# Binder design against mycothiol-dependent maleylpyruvate isomerase metal-binding domain-containing protein

Target sequence: MSVNPVELADQLARAARNLRLHTRQSDLTGKRELPTPCAAFDVHGLSEHLLGVLTMSGYAAKKQALPVDAPTTLTEAPWVVYPPLLDQLTAAWAEPGAWEGETSFGPNTFPAPFAGMITIMELTVHGWDLATATGQPFTADDDVVATATAIVGQIAEGARANGSFGPEVEPVAGATALERLLALTGRKVA

Starting binder: SFAFFIEVAIAAVEDDEKKAEFERKLEEAKNAEDPEKALAKLFSKIFQTFGFDELFRKYFPGFMN

Backbone model:
């Protein structure tokens, strides 16, 4: 059976656009110390985490090793740094070869589509975290959410079994696909 | 469905023996008594085979309570 990476590349482009919109619309500089739904990060820490994701994912799409001097901190505001990185990321994952074969993602080598799907998940869940922390709306298309859910679902099962993940939150009646994803991650939406 | 995500991942596996093994397991999972559960289990196994559990814990901590 043939797999069409164009659909996943389009999902990633839309996920990147969602994050770009929230970076453009929020004053993250004035809100750096605000908590986020992710207990590991305030807004600044999450913004630096996402810098790392965008950088690592872009090199993975090009089948290149992450340089030892790749930036790990933000020296400028996210709305200055993210747009060119998101454009480069989107262009790199738009190449069909990005989704073929194996690539390096962090210290590991694994099927390139996993790196792309993890990127979609990171942009979507953490896009919601940033928007929530800064009082901004967030939307994501159902197909983008479904890809993120597939990754979270596998991580959640193993993470709960070894104690890394907290208990799943029960979604409200009539929950959207995004709300169900967030509940699966242990995030409270109400 | 998990079948699409598994097919995308298997297509990219470079080791021919692993690819063939995963392809056989995919067909078995599709024909299982509970295909949805079998496919989810296979996706998790592929995820673990490439070390994603450890990578994710170390580099993607944002899903912990």
């Amino acid at each position: 059976m043939s797999v069409n990476p164009v659909e996943l590349a389009d999902q990633l482009a839309r996920a990147a656009r969602n994050l770009r919109l929230h970076t453009r619309q929020s004053d993250l500089t004035g809100k750096r110390e605000l908590p986020t739904p992710c207990a590991a990060f305030d807004v600044h820490g999450l913004s630096e985490h996402l810098l790392g994701v965008l950088t690592m994912s872009g090199y993975a799409a090009k089948k290149q090793a992450l340089p030892v001097d790749a930036p790990t901190t933000l020296t400028e505001a996210p709305w200055v740094v993210y747009p060119p990185l998101l454009d480069q990321l989107t262009a790199a994952w738009a190449e069909p070869g990005a989704w073929e074969g194996e690539t390096s993602f962090g210290p590991n080598t694994f099927p390139a589509p996993f790196a792309g799907m993890i990127t979609i998940m990171e942009l979507t869940v953490h896009g919601w975290d940033l928007a929530t922390a800064t009082g901004q709306p967030f939307t994501a298309d159902d197909d983008v959410v479904a890809t993120a859910t597939a990754i979270v679902g596998q991580i959640a099962e193993g993470a709960r079994a070894n104690g890394s993940f907290g208990p799943e939150v029960e979604p409200v009646a009539g929950a959207t696909a995004l709300e169900r994803l967030l509940a699966l991650t242990g995030r409270k939406v109400a | 469905s998990f079948a699409f995500f598994i097919e995308v991942a298997i297509a990219a596996v470079e080791d021919d023996e692993k690819k063939a093994e995963f392809e056989r397991k995919l067909e078995e999972a599709k024909n299982a008594e509970d295909p949805e559960k079998a496919l989810a289990k296979l996706f998790s196994k592929i995820f673990q085979t490439f070390g994603f559990d450890e990578l994710f814990r170390k580099y993607f901590p944002g899903f912990m309570n």

All structures here are computed, so every effect on binding is a prediction rather than a measurement.

## Design 1

Is binding increased, decreased or unchanged by swapping the binder's E to Y at position 14 and Y to I at position 59?

Prediction: Greatly decreased. In the parent sequence, loop residue E14 hydrogen-bonds with target E102 despite their like charges, and Y59 rests against target P107. The variant cannot be placed reliably on the target, so its contacts offer no explanation. The starting binder remains the parent sequence.

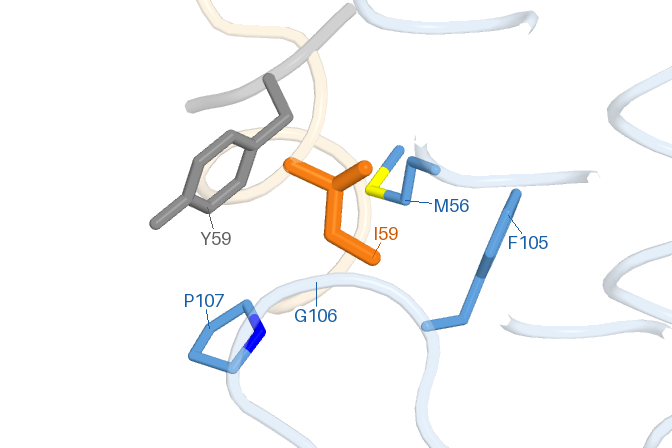
Y to I at position 59 near target F105 and P107, with the old side chain gray, the new one orange and target residues blue. These views use one predicted model apiece and draw its polar contacts as dashes; the text counts only contacts that most of the models share.

## Design 2

Would swapping F to Y at position 5 give me a better binder than I have now?

Prediction: Yes, a much better binder. Either ring, projecting from helix 1, lies against target M117, T147 and A150. Tyrosine also hydrogen-bonds to the backbone and side chain of T147, so its hydroxyl probably adds a polar anchor without sacrificing packing. This becomes the parent sequence.

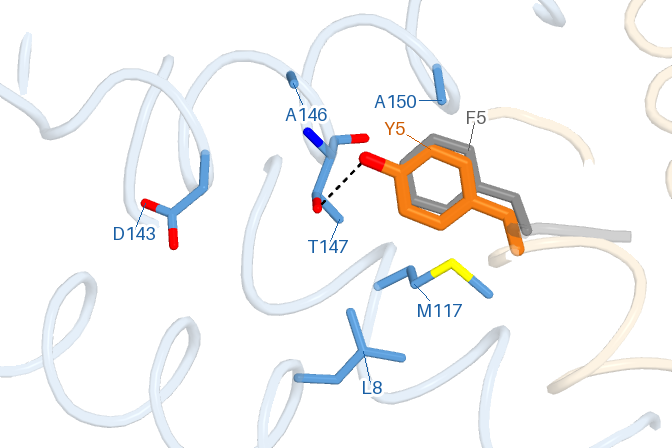
F to Y at position 5, with target M117, T147 and A150.

## Design 3

I'm thinking about F to L at position 2, F to P at position 4 and A to I at position 9. Worth it?

Prediction: Probably, yes. A gain in binding is expected. Within helix 1, L2 keeps the contact with target A150, while P4 meets target V3 instead of L8. Alanine at position 9 reaches only target F114; isoleucine adds P111 and M117. Filling that hydrophobic patch plausibly helps, though no swap is tested alone. All three enter the parent sequence.

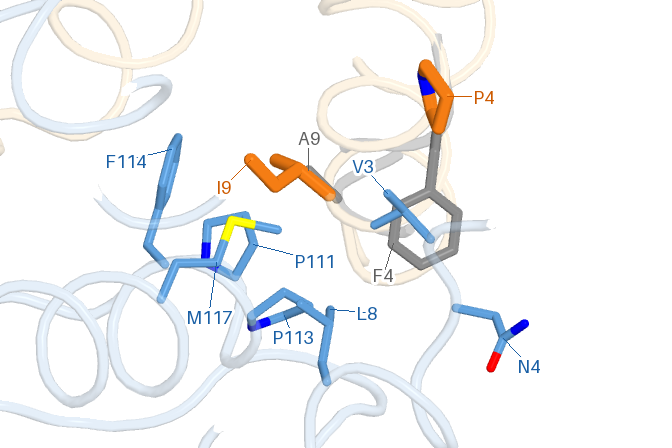
A to I at position 9 and F to P at position 4, with target V3, P111, F114 and M117.

## Design 4

How would you classify the effect on binding of Y to V at position 5, E to R at position 14 and L to F at position 55?

Prediction: Decreased. V5 retains only target M117 and gives up the hydrogen bonds to T147, a likely cost. R14 removes the like-charge pairing with target E102 but forms no salt bridge, and F55 in helix 4 adds target P107. The parent sequence stays.

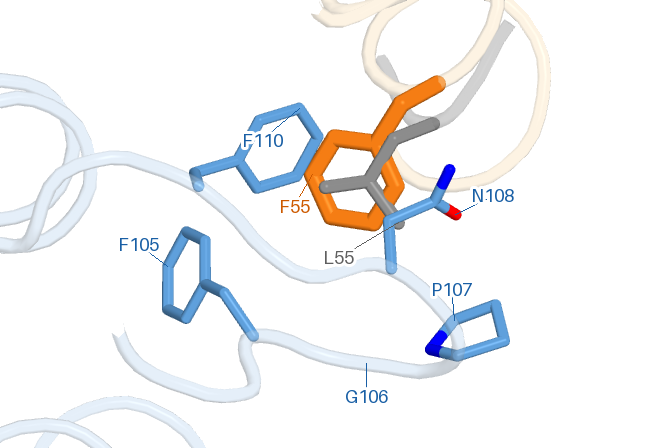
L to F at position 55, with target F105, P107 and F110.

## Design 5

Would ordering P to A at position 4, Y to Q at position 5 and I to V at position 9 get me a better binder?

Prediction: No, a much worse binder. A4 still touches target V3, and V9 keeps isoleucine's partners. Q5 hydrogen-bonds to the side chain of target T147 but loses the bond to its backbone and much of the ring's packing. A polar group alone seems a poor substitute for tyrosine, although the other swaps may contribute. None is kept.

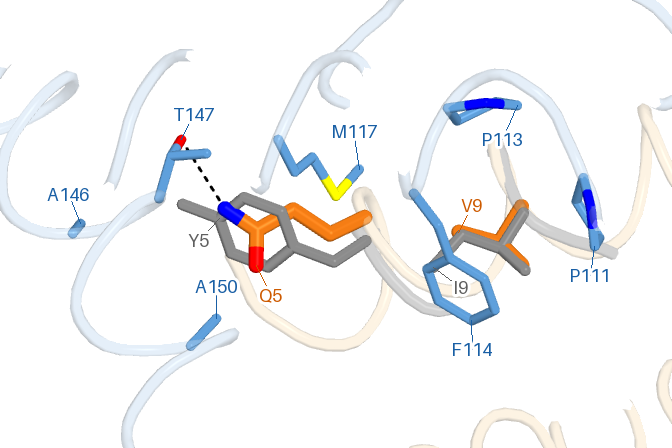
Y to Q at position 5 and I to V at position 9, with target F114, M117 and T147.

## Design 6

I'm considering M to S at position 64. Is it worthwhile?

Prediction: Not for binding; little change is expected. In the binder's tail, methionine contacts target V152, A156 and T185, whereas serine meets F165. Neighboring contacts shift too, suggesting that the tail can adjust to a smaller side chain. The parent sequence keeps M64.

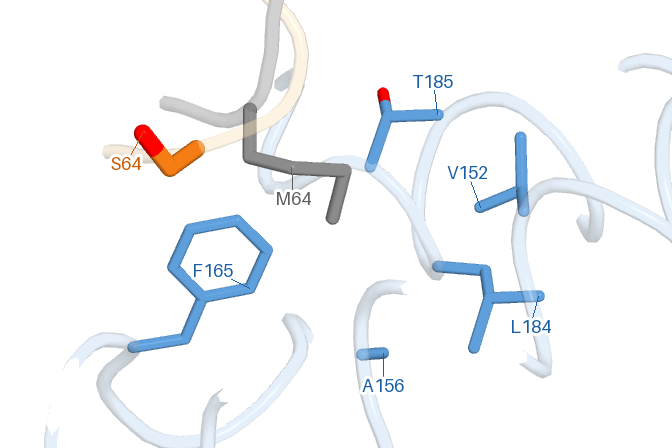
M to S at position 64, with target V152, A156, F165 and T185.

## Design 7

Does F to Y at position 56 leave binding increased, decreased or unchanged?

Prediction: Essentially unchanged. Both rings reach from helix 4 to target M121 and I155. The added hydroxyl finds no hydrogen-bond partner on the target, which may be why it brings no benefit. F56 stays.

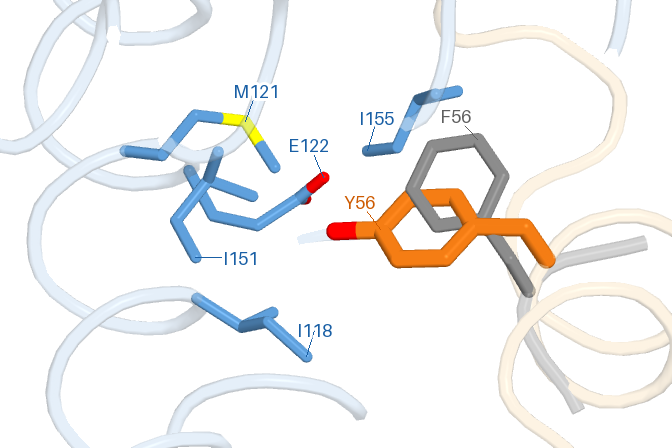
F to Y at position 56, with target M121 and I155.

## Design 8

Would I get a better binder by ordering F to Y at position 50?

Prediction: No, a roughly equivalent binder. This helix 3 ring stays against target F110 and P111 and gains hydrogen bonds to target E102 and N108. These may merely replace bonds to water, leaving little net gain. The swap is not carried forward.

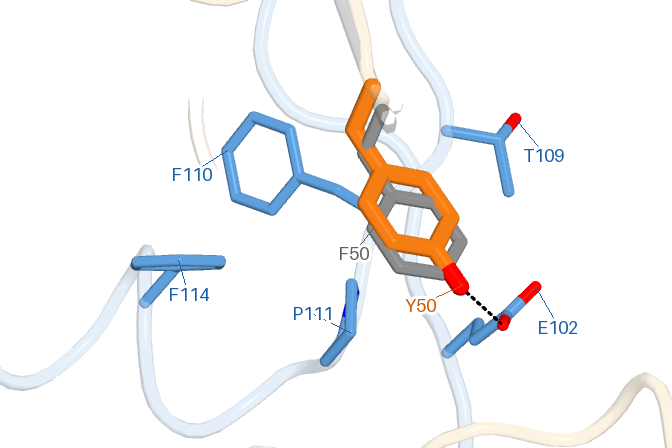
F to Y at position 50, with target E102, F110 and P111.

## Design 9

What about V to L at position 8, A to L at position 12 and E to M at position 14? Worth it?

Prediction: Not for binding, which should stay about the same. L8 trades target P113 and M117 for N4, and L12 reaches target P5, W99 and E100. M14 makes no lasting contact, while the binder's I9 loses target P111 and M117. Gains and losses may cancel, and the parent sequence stands.

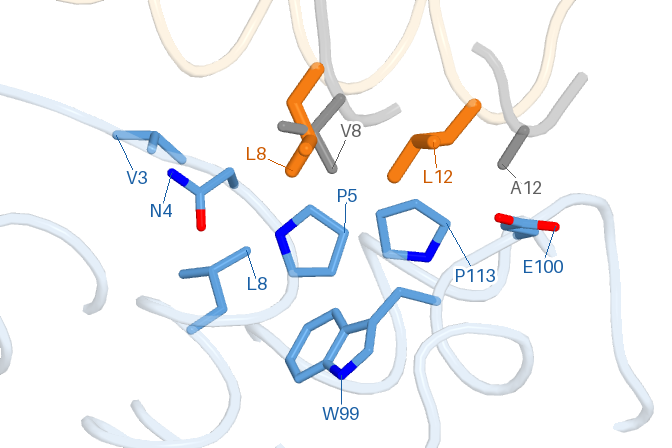
A to L at position 12 and V to L at position 8, with target V3, N4, W99 and P113.

## Design 10

Which way does binding move with A to K at position 12 and F to V at position 63?

Prediction: It decreases. K12 gains a salt bridge with target E100, but shrinking the loop residue at position 63 gives up target E122, V125 and V152. The lost packing may outweigh the new charge pair, though lysine could carry its own cost. Neither swap is kept.

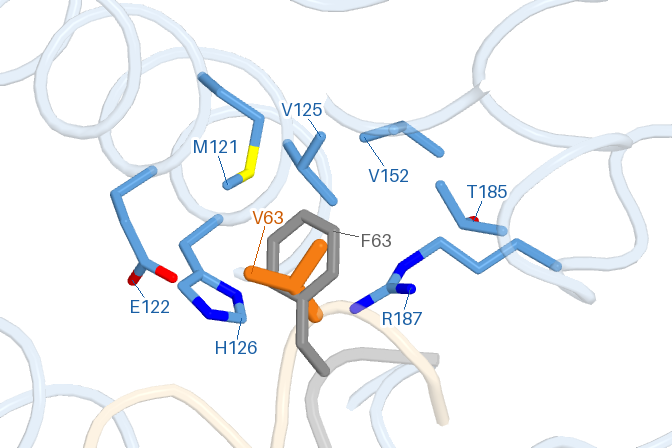
F to V at position 63, with target M121, V125, H126 and V152.

## Design 11

Would ordering F to V at position 43 and N to E at position 65 improve on my current binder?

Prediction: No, it gives a worse binder. F43 in helix 3 spans target F114, A150 and Q154, while valine reaches only Q154. At the binder's tip, E65 still hydrogen-bonds to the target backbone around A39 but loses target T185 and G186. Either change could be responsible. The parent sequence stays.

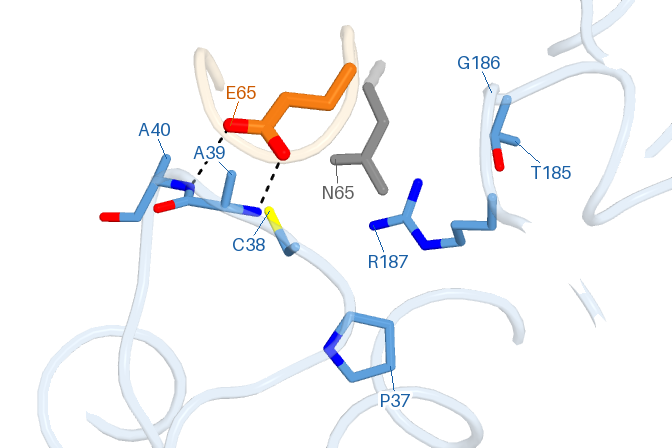
N to E at position 65, with target P37, A39, A40 and T185.

## Design 12

I'm weighing A to S at position 12 with F to L at both positions 60 and 63. Worth a try?

Prediction: Not for binding; no real change is expected. S12 hydrogen-bonds to the backbone of target W99 and G101. In the tail, L60 keeps only target E122, but L63 holds target M121, V125 and V152. Leucine seems to cover that patch adequately, and the new bonds may offset the losses at position 60. The swaps are not adopted.

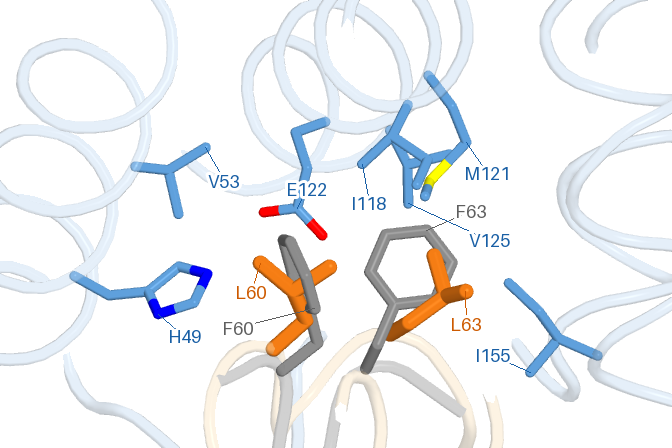
F to L at positions 60 and 63, with target I118, M121, E122 and V125.

## Design 13

Is binding increased, decreased or unchanged by I to D at position 9, F to V at position 60 and F to L at position 63?

Prediction: Sharply decreased. No dependable bound arrangement emerges, so only the old contacts offer clues. Aspartate would put a charge where I9 meets the nonpolar target residues P111, F114 and M117, and valine would probably lose much of F60's packing. L63, tolerated in design 12, is a less likely cause. The parent sequence stands.

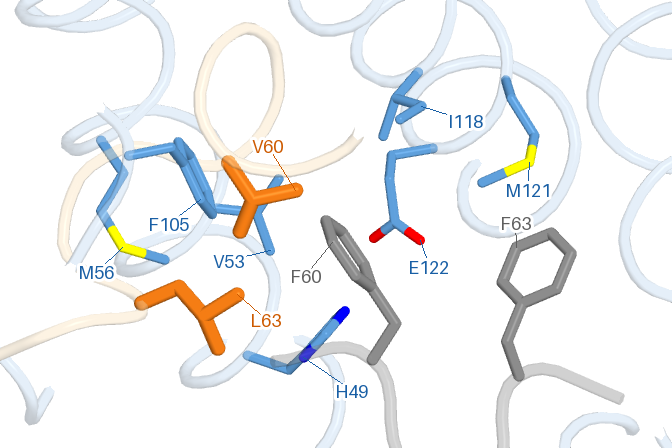
F to L at position 63 and F to V at position 60, overlaid on the parent sequence's pose, with target V53, F105, I118 and M121.

## Design 14

Would F to Y at position 43, F to D at position 50 and L to V at position 55 make a better binder?

Prediction: No, a far worse one. The variant's position on the target is too uncertain to read contacts from. In the parent sequence, F43 lies against target F114, while F50 and L55 share target F110. A charge at position 50 plausibly disrupts this hydrophobic cluster, but the swaps cannot be separated. None is kept.

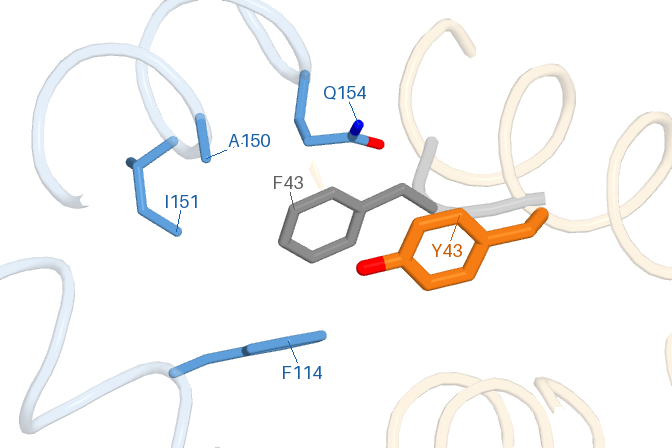
F to Y at position 43, with target F114, A150 and Q154.

## Design 15

I'm thinking about A to Q at position 40 and F to L at position 52. Worth it?

Prediction: Probably, yes. Binding is expected to improve. Q40 in helix 3 only grazes target Q154, as alanine does, and also brushes E157. L52 in helix 4 keeps target F110 and exchanges I118 for F114, while the binder's F60 gains target M56. Leucine may fit better beside the target's rings, but these modest shifts do not clearly explain the gain. Both swaps join the parent sequence.

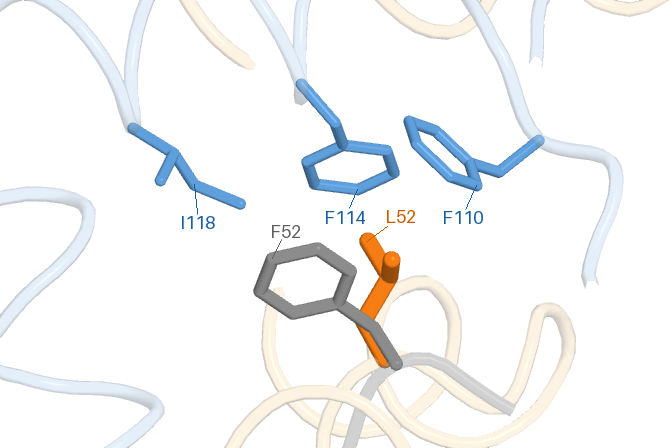
F to L at position 52, with target F110, F114 and I118.

## Design 16

How would you classify binding after A to V at position 12, F to I at position 43 and G to E at position 62?

Prediction: Decreased. V12 adds target E100, but the binder's E14 loses its hydrogen bonds with target E102, and I43 gives up target F114 and A150. Where glycine makes little contact, E62 hydrogen-bonds to target H49 and H126, yet sits near the like charge of E122. Lost contacts and repulsion may both contribute. The parent sequence stays.

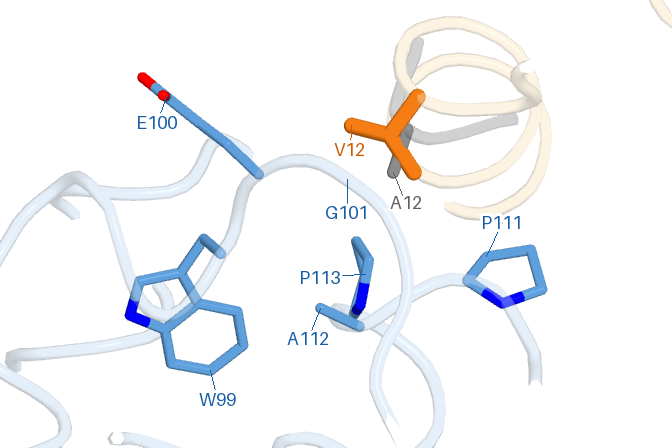
A to V at position 12, with target E100, G101, P111 and P113.

## What this target wants from a binder

Design 15 is the best overall, with far better predicted binding than the start: SLAPYIEVIIAAVEDDEKKAEFERKLEEAKNAEDPEKALQKLFSKIFQTFGLDELFRKYFPGFMN

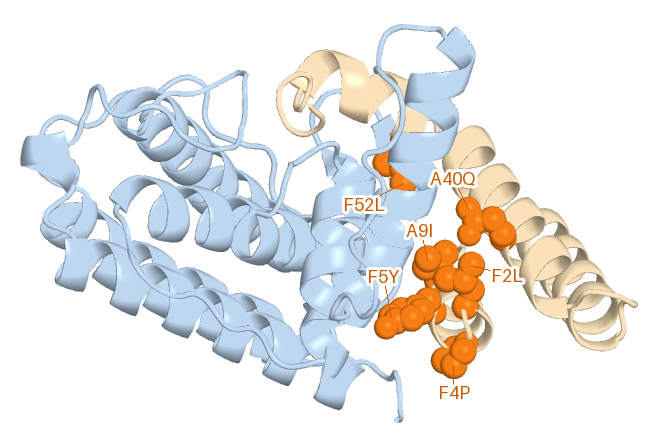
The final complex, with the target pale blue, the binder pale orange and side chains that differ from the start as orange spheres.

The predictions favor a broad hydrophobic face with a well-placed polar anchor. The clearest preference is tyrosine at binder position 5, combining ring packing with hydrogen bonds to target T147. Around target F110, F114 and M117, they favor aliphatic side chains at binder positions 9, 52 and 55, phenylalanine at 43 and an aromatic ring at 50, though this evidence comes mostly from combined swaps. The binder's I46 and F47, never varied, also cover target F114.

Binder F56, F60 and F63 extend the interface along target I118 to V125. Tyrosine at 56 and serine at 64 appear tolerated, as do leucines at 60 and 63 alongside S12.

The predictions disfavor designs that remove the ring at binder position 5 or 43, shrink 60 or 63 to valine, or put aspartate at 9 or 50. Extra hydrogen bonds or salt bridges do not reliably improve predicted binding, especially when packing is lost elsewhere.